The target was a c-type cytochrome from Geobacteraceae: MTSGYWKRWAAAVSFVAAVSGCGAEKGEKVTKNLLARGGKLFSVHCVGCHPAGENRIYPQKSLHAVDLRANGITTADDIVAVIRNPGRGMKKFDKSTLPDADARAIAQYILATF

The starting binder was a 122-residue nanobody: QVQLQESGGGLVQAGGSLRLSCAASGTIGDIVLMGWYRQAPGKEREFVATIDWFDIINYADSVKGRFTISRDNAKNTVYLQMNSLKPEDTAVYYCAVKVSVDDDYFRKEDYWGQGTQVTVSS

Predicted starting complex, target first:
């Protein structure tokens, strides 16, 4: 007599809720206040080399979405990582000159504007 | 879905002034960046001036102090006041806008005008 199938129904409930809530939040809670702050900080720290989102040193590495994506830069965290550890031709910004909150505001402004 | 209408180009003597206008119309999301680019014969297109949605303005070094960008938010229009014009400013001037097409500003689309000729005689 075959009877093993029917007991597996109850197990499905446990995989549920807990997981999904935390993993889905990238790029979602960007406010106009954050972007305005980021824009002001960008104009102070970045615009000398990145006017209009360009790159005066390496034109192929502009801050426009198409170039960011081509260089593997797709998130605010990716941009902050570049700010903290840039390649040649860009000034390094440590946390004493550019705190994490400010670097994130700049990064979100870049993603939203260019 | 966005149309750009440029006007204000023409022929002017060195030292003169022109004002370019570019009006955006159609089904428009958030315009995040507006500006002017130019292309002279035999040269690549170059950035001239931009203004973003927080009114942050940038100029190319070659035009600083002579050109002024501004906008009218109610009309979705950007202007370029060009003073103290030089023969080197001779080019086709293009209006460009960047529009966010979603609420998180991740996707953007670029729209370009057809260009307007500016000729500065010496």
């Amino acid at each position: 007599m075959t009877s093993g199938y029917w007991k597996r129904w109850a197990a499905a409930v446990s995989f549920v809720a807990a997981v999904s809530g935390c993993g889905a939040e990238k790029g979602e809670k960007v406010t106009k206040n954050l972007l305005a702050r980021g824009g002001k900080l960008f104009s102070v720290h970045c615009v000398g080399c990145h006017p209009a989102g360009e790159n005066r040193i390496y034109p192929q590495k502009s801050l426009h979405a198409v170039d960011l994506r081509a260089n593997g830069i797709t998130t605010a965290d990716d941009i902050v990582a570049v700010i903290r550890n840039p390649g040649r031709g860009m000034k390094k910004f440590d946390k004493s000159t550019l705190p994490d909150a400010d670097a994130r505001a700049i990064a979100q402004y870049i993603l939203a504007t260019f | 879905q966005v149309q750009l209408q440029e006007s204000g180009g023409g022929l002017v003597q060195a030292g003169g002034s022109l004002r370019l206008s570019c009006a955006a119309s159609g089904t428009i999301g958030d315009i995040v960046l507006m500006g002017w680019y130019r292309q002279a014969p035999g040269k690549e297109r170059e950035f001239v001036a931009t203004i973003d949605w927080f009114d942050i303005i940038n100029y190319a070094d070659s035009v600083k102090g002579r050109f002024t960008i501004s906008r009218d938010n109610a009309k979705n229009t950007v202007y370029l006041q060009m003073n103290s014009l030089k023969p080197e400013d001779t080019a086709v001037y293009y209006c460009a806008v960047k529009v966010s097409v979603d609420d998180d500003y991740f996707r953007k689309e670029d729209y370009w005008g057809q260009g307007t000729q500016v000729t500065v005689s010496s």

The site combined a helical surface, including target Lys32, Leu35, Tyr109 and Ala112, with loops bearing Pro51, Ala52 and Phe114. Binder Trp53 and Phe54 in CDR2 and Tyr105 in CDR3 lay against the helices, while binder Lys108 met the target's C-terminal end. Numbering runs sequentially along each chain, without an antibody scheme. All complexes were modelled, so both contacts and binding outcomes were predictions rather than measurements.

The first design combined D30E and V32T in CDR1 and was predicted to bind far more weakly than the starting nanobody, which remained the current lead. Binder Asp30 had grazed target Lys32, and binder Val32 had rested on target Thr113. Threonine put a hydroxyl in place of a valine methyl, possibly spoiling that packing, but the variant could not be placed reliably.

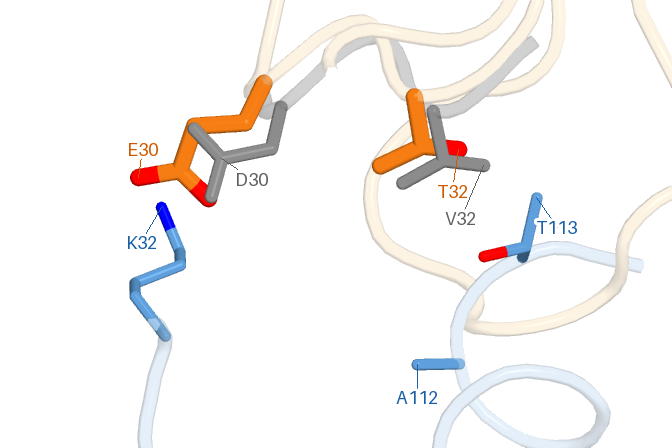
D30E and V32T laid onto the earlier pose, with old side chains gray, new ones orange, and target Lys32, Ala112 and Thr113 blue. Each close-up shows one of several predicted models, with close polar atoms joined by dashes; some don't hold up in repeat predictions, and the text doesn't count them.

Judged against the current lead, a design with D52G and F54Y had a far looser predicted hold. Binder Asp52 had hydrogen-bonded to target Tyr109, and binder Phe54 had covered target Leu35, Ala36 and Tyr109. Removing the carboxylate or adding a hydroxyl to the ring could each have disturbed this patch, and no dependable pose emerged to distinguish them.

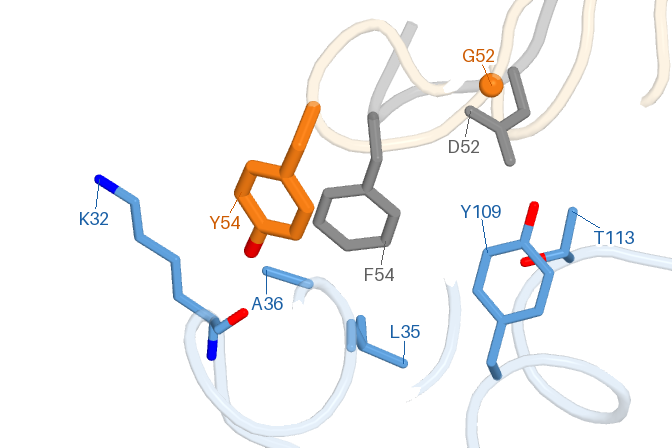
D52G and F54Y near target Leu35, Ala36 and Tyr109.

With F54K and I56Y in place, computed binding was much weaker than for the current lead. Lysine brought a charge to the largely nonpolar patch under binder Phe54, while tyrosine added bulk where binder Ile56 had fitted against target Gly39 and Tyr109. Either mismatch might explain why the binder found no convincing position.

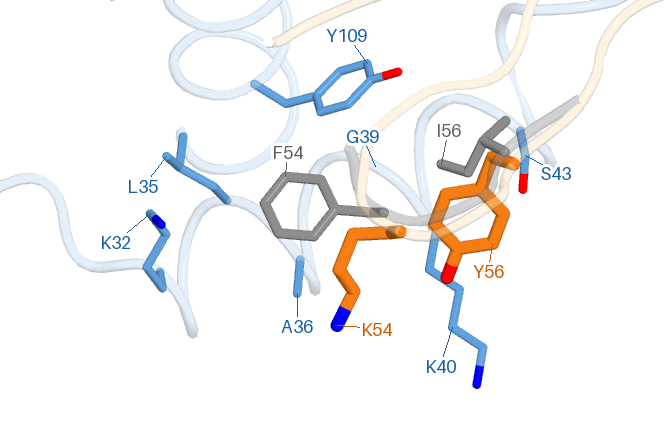
F54K and I56Y laid onto the earlier pose, near target Leu35, Gly39 and Tyr109.

After W53F and K108G, predicted binding fell steeply. Binder Trp53 had contacted target Lys32, Leu35 and Ala112 and hydrogen-bonded to Thr113. Binder Lys108 had stretched along target Ala112, Thr113 and Phe114 and bonded to the Leu111 backbone. Neither replacement offered a side-chain hydrogen bond, and the new pose was uncertain.

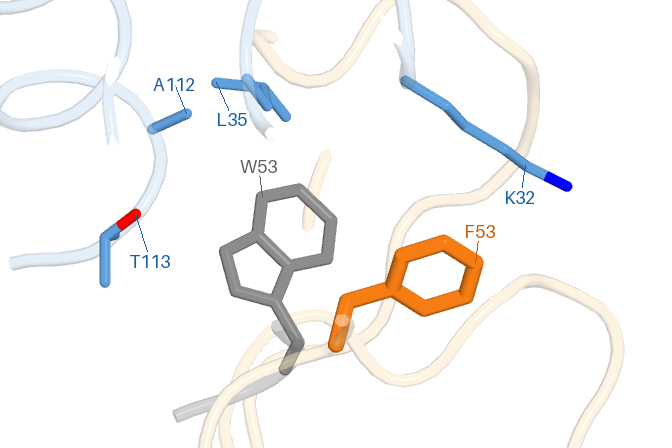
W53F among target Lys32, Leu35, Ala112 and Thr113.

D104Q with K108F was expected to weaken binding greatly. Binder Asp104 had made no consistent contact, so the likelier cause was exchanging the flexible, hydrogen-bonding binder Lys108 for a rigid ring. There was no trustworthy pose to confirm this.

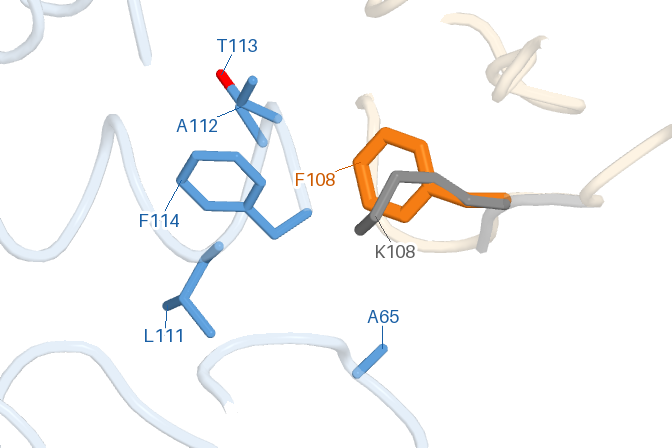
K108F laid onto the earlier pose, near target Leu111 through Phe114.

The design carrying D30E and F106Y had a firmer predicted hold and became the current lead. In a shifted pose, the longer binder Glu30 formed a salt bridge with target Lys32. Binder Tyr106 hydrogen-bonded to target Gln108 and leaned on Leu111, where phenylalanine had lacked a steady partner. Either substitution could have helped. The result also suggested that V32T had been the liability in the first design.

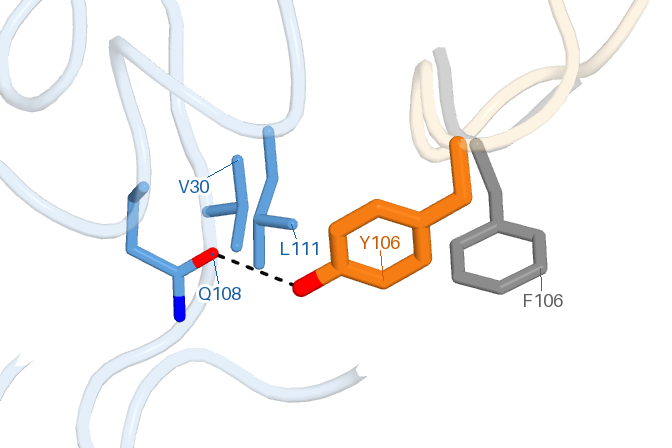
F106Y near target Gln108 and Leu111, with the old binder laid onto the new pose.

With I56T and Y106F, modelled binding was weaker than for the current lead. Binder Phe106 kept target Leu111 but lost the bond to Gln108, and the smaller, polar binder Thr56 left target Tyr109 and only brushed Gly39 and Ser43. The pose moved too, altering other contacts, so the loss could not be assigned to one position.

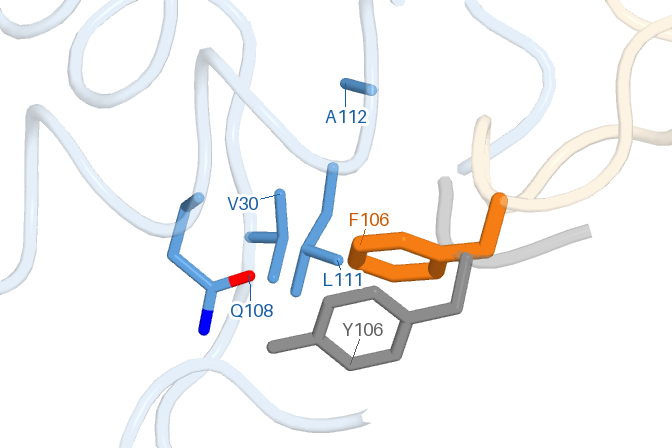
Y106F near target Gln108, Leu111 and Ala112.

After N58S and Y105W, computed binding rose, and both substitutions were carried forward. Binder Asn58 had touched only target Pro51; the shorter serine also met Ala52 and hydrogen-bonded to its backbone. Binder Trp105 kept tyrosine's contacts with target Lys32, Leu35 and Ala112 and extended to Val30. Binder Asp52 also gained packing against target Tyr109 and Thr113, leaving several possible sources of improvement.

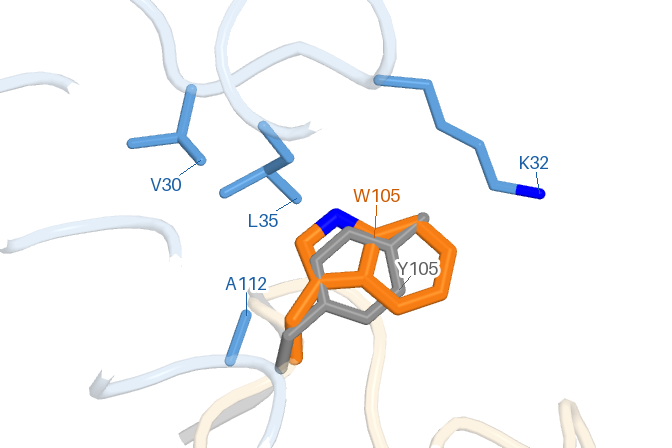
Y105W among target Val30, Lys32, Leu35 and Ala112.

W53Y with K108I was predicted to weaken binding severely, and no reliable pose resulted. Tyrosine probably could not reproduce the way binder Trp53 both covered the helices and bonded to target Thr113. Isoleucine, meanwhile, had no amine to offer the backbone of target Leu111.

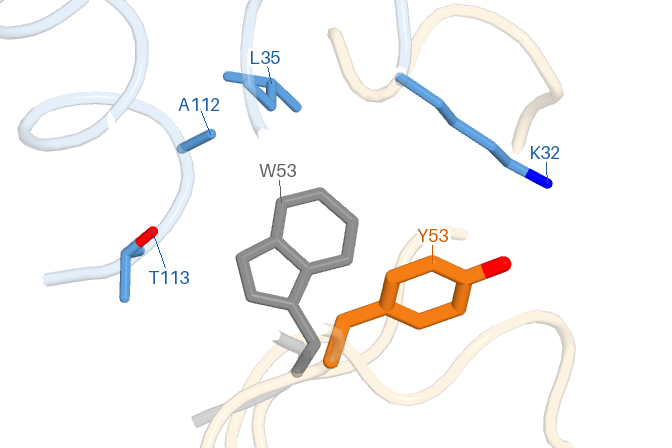
W53Y among target Lys32, Leu35, Ala112 and Thr113.

Against the current lead, the W53T and K108H design had a looser computed hold. The small binder Thr53 retained none of tryptophan's contacts. Binder His108 touched target Ala112 and bonded to its backbone, but gave up Leu111, Thr113 and Phe114. Keeping a backbone hydrogen bond may explain why the loss was milder than with the other replacements at these positions.

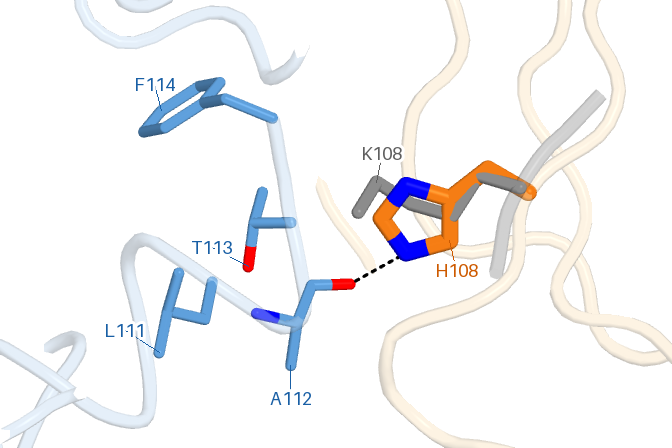
K108H beside target Leu111 through Phe114.

With L33M and S58K in place, predicted binding was far weaker. Binder Met33 met target Phe114 just as leucine had. Binder Lys58, however, lay against target Val47 and Pro51 without serine's bond to Ala52, and binder Asp52 lost its packing against target Tyr109 and Thr113. A long, charged side chain beside this loop seemed the likelier problem.

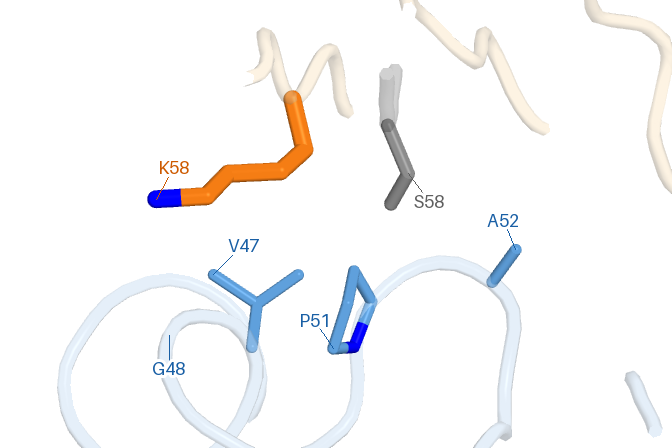
S58K near target Val47, Pro51 and Ala52.

Following T50A and I56V, modelled binding moved upward, making this design the current lead. Both side chains shrank. Binder Ala50 only skimmed target Ala52, and binder Val56 sat against target Gly39 and Ser43, no longer reaching Tyr109. Binder framework residue Tyr37 gained a hydrogen bond to target Glu54, suggesting that reduced bulk let the surfaces settle together.

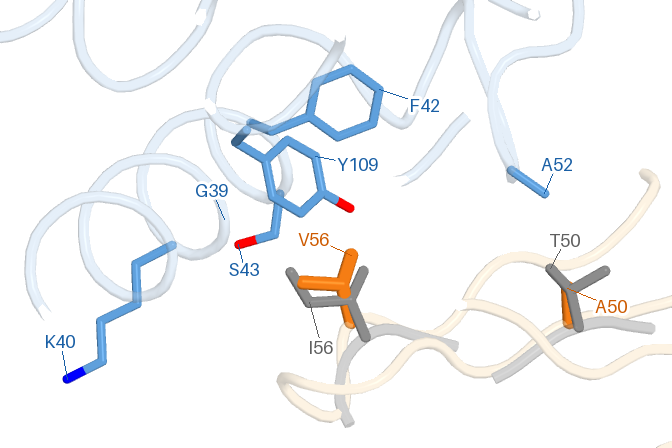
T50A and I56V near target Gly39, Ser43, Ala52 and Tyr109.

F54L with V56I was expected to weaken binding. Binder Ile56 regained target Tyr109, but binder Leu54 reached only target Ala36 and Tyr109, whereas phenylalanine had also covered Lys32 and Leu35. Target Lys32 further lost its salt bridge to binder Glu30 and its contact with binder Trp53. The broad ring may have helped organize this cluster.

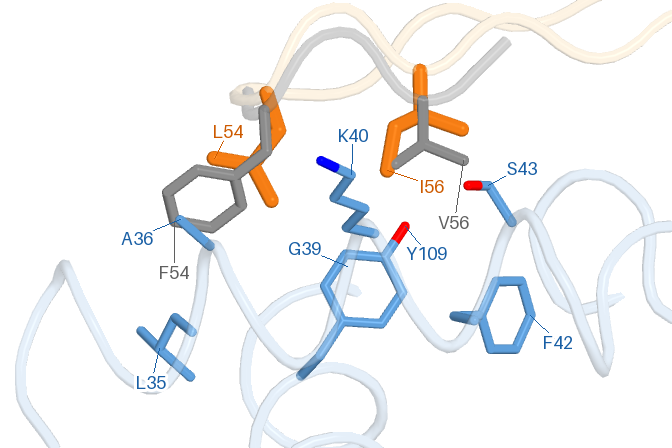
F54L and V56I near target Leu35, Ala36, Gly39 and Tyr109.

The A50S and V56I design had a looser predicted hold than the current lead. Both positions kept their partners, so their own contacts did not explain the decline. Elsewhere, binder Phe47 lost packing against target Glu54, as did binder Ser58 against target Ala52, perhaps because added bulk eased the loop away.

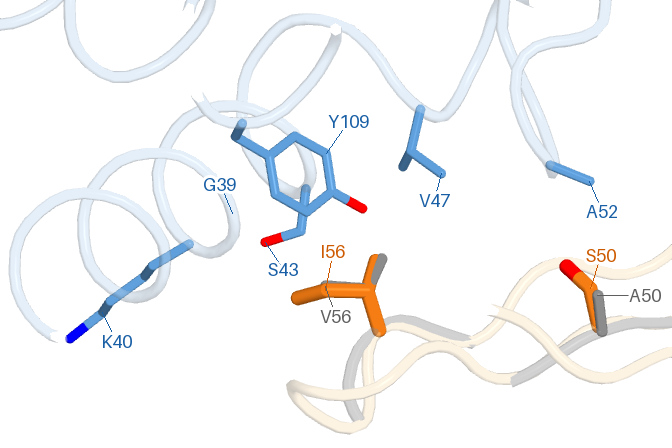
A50S and V56I near target Gly39, Ser43 and Ala52, with the old binder laid onto the new pose.

With V32I and L33T, computed binding was about the same, and the current lead was retained. Binder Ile32 preserved the packing against target Thr113, while binder Thr33 relinquished target Phe114. Other contacts were both gained and lost, and leucine at binder position 33 appeared dispensable in this setting.

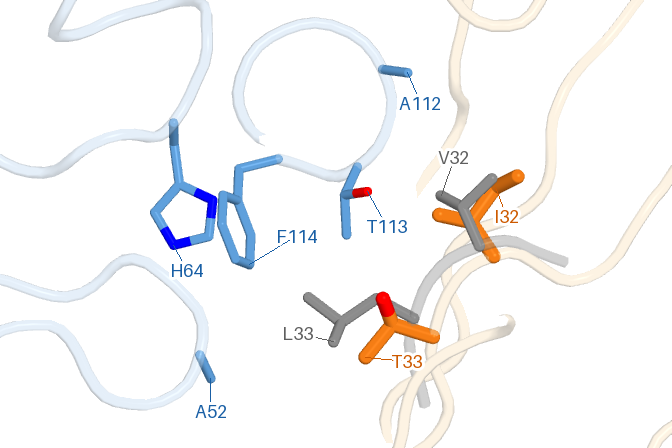
V32I and L33T near target Ala112, Thr113 and Phe114.

After W105Y and Y106L, predicted binding moved neither clearly up nor down, and neither substitution was kept. Binder Tyr105 no longer reached target Val30, while binder Leu106 lost the bond to target Gln108 and scarcely met Leu111. Those contacts therefore seemed less important than their arrival in improved designs had implied.

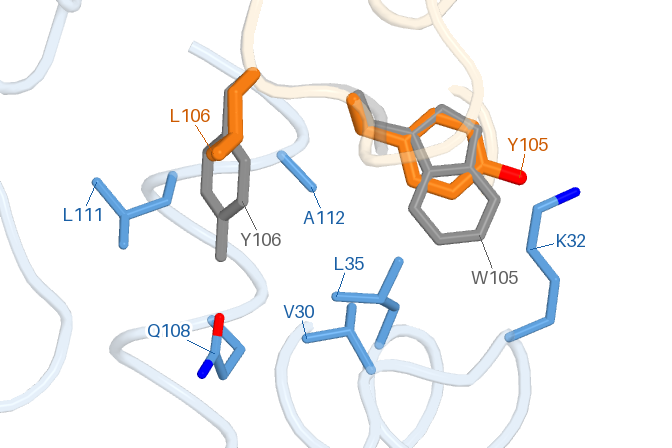
W105Y and Y106L near target Val30, Leu35, Gln108 and Leu111.

The best design overall carried D30E, T50A, I56V, N58S, Y105W and F106Y. Its interface was modelled with confidence, and it was predicted to bind far better than the start. Its sequence was: QVQLQESGGGLVQAGGSLRLSCAASGTIGEIVLMGWYRQAPGKEREFVAAIDWFDVISYADSVKGRFTISRDNAKNTVYLQMNSLKPEDTAVYYCAVKVSVDDDWYRKEDYWGQGTQVTVSS

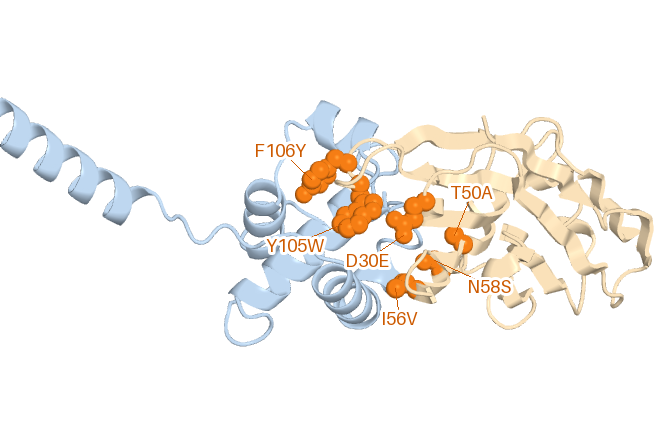
The final complex, with the target pale blue, the binder pale orange and side chains differing from the start as orange spheres.

Taken together, the predictions favored an aromatic core against the target's helices: binder Trp53, Phe54 and either tryptophan or tyrosine at 105. Around it, they favored binder Asp52 bonding to target Tyr109, binder Glu30 pairing with target Lys32, and binder Lys108 reaching the target's C-terminal backbone. Compact binder residues, namely Ala50, Val56 and Ser58, suited the surface around target Gly39, Pro51 and Ala52. Binder position 32 appeared to prefer a nonpolar side chain, whereas 33 and 106 were more forgiving.

Because substitutions came in pairs, these individual preferences remained inferences. Within that limit, the predictions argued against replacing binder Trp53 and Lys108, disturbing Asp52 and Phe54, or placing bulky or charged side chains at positions 56 and 58.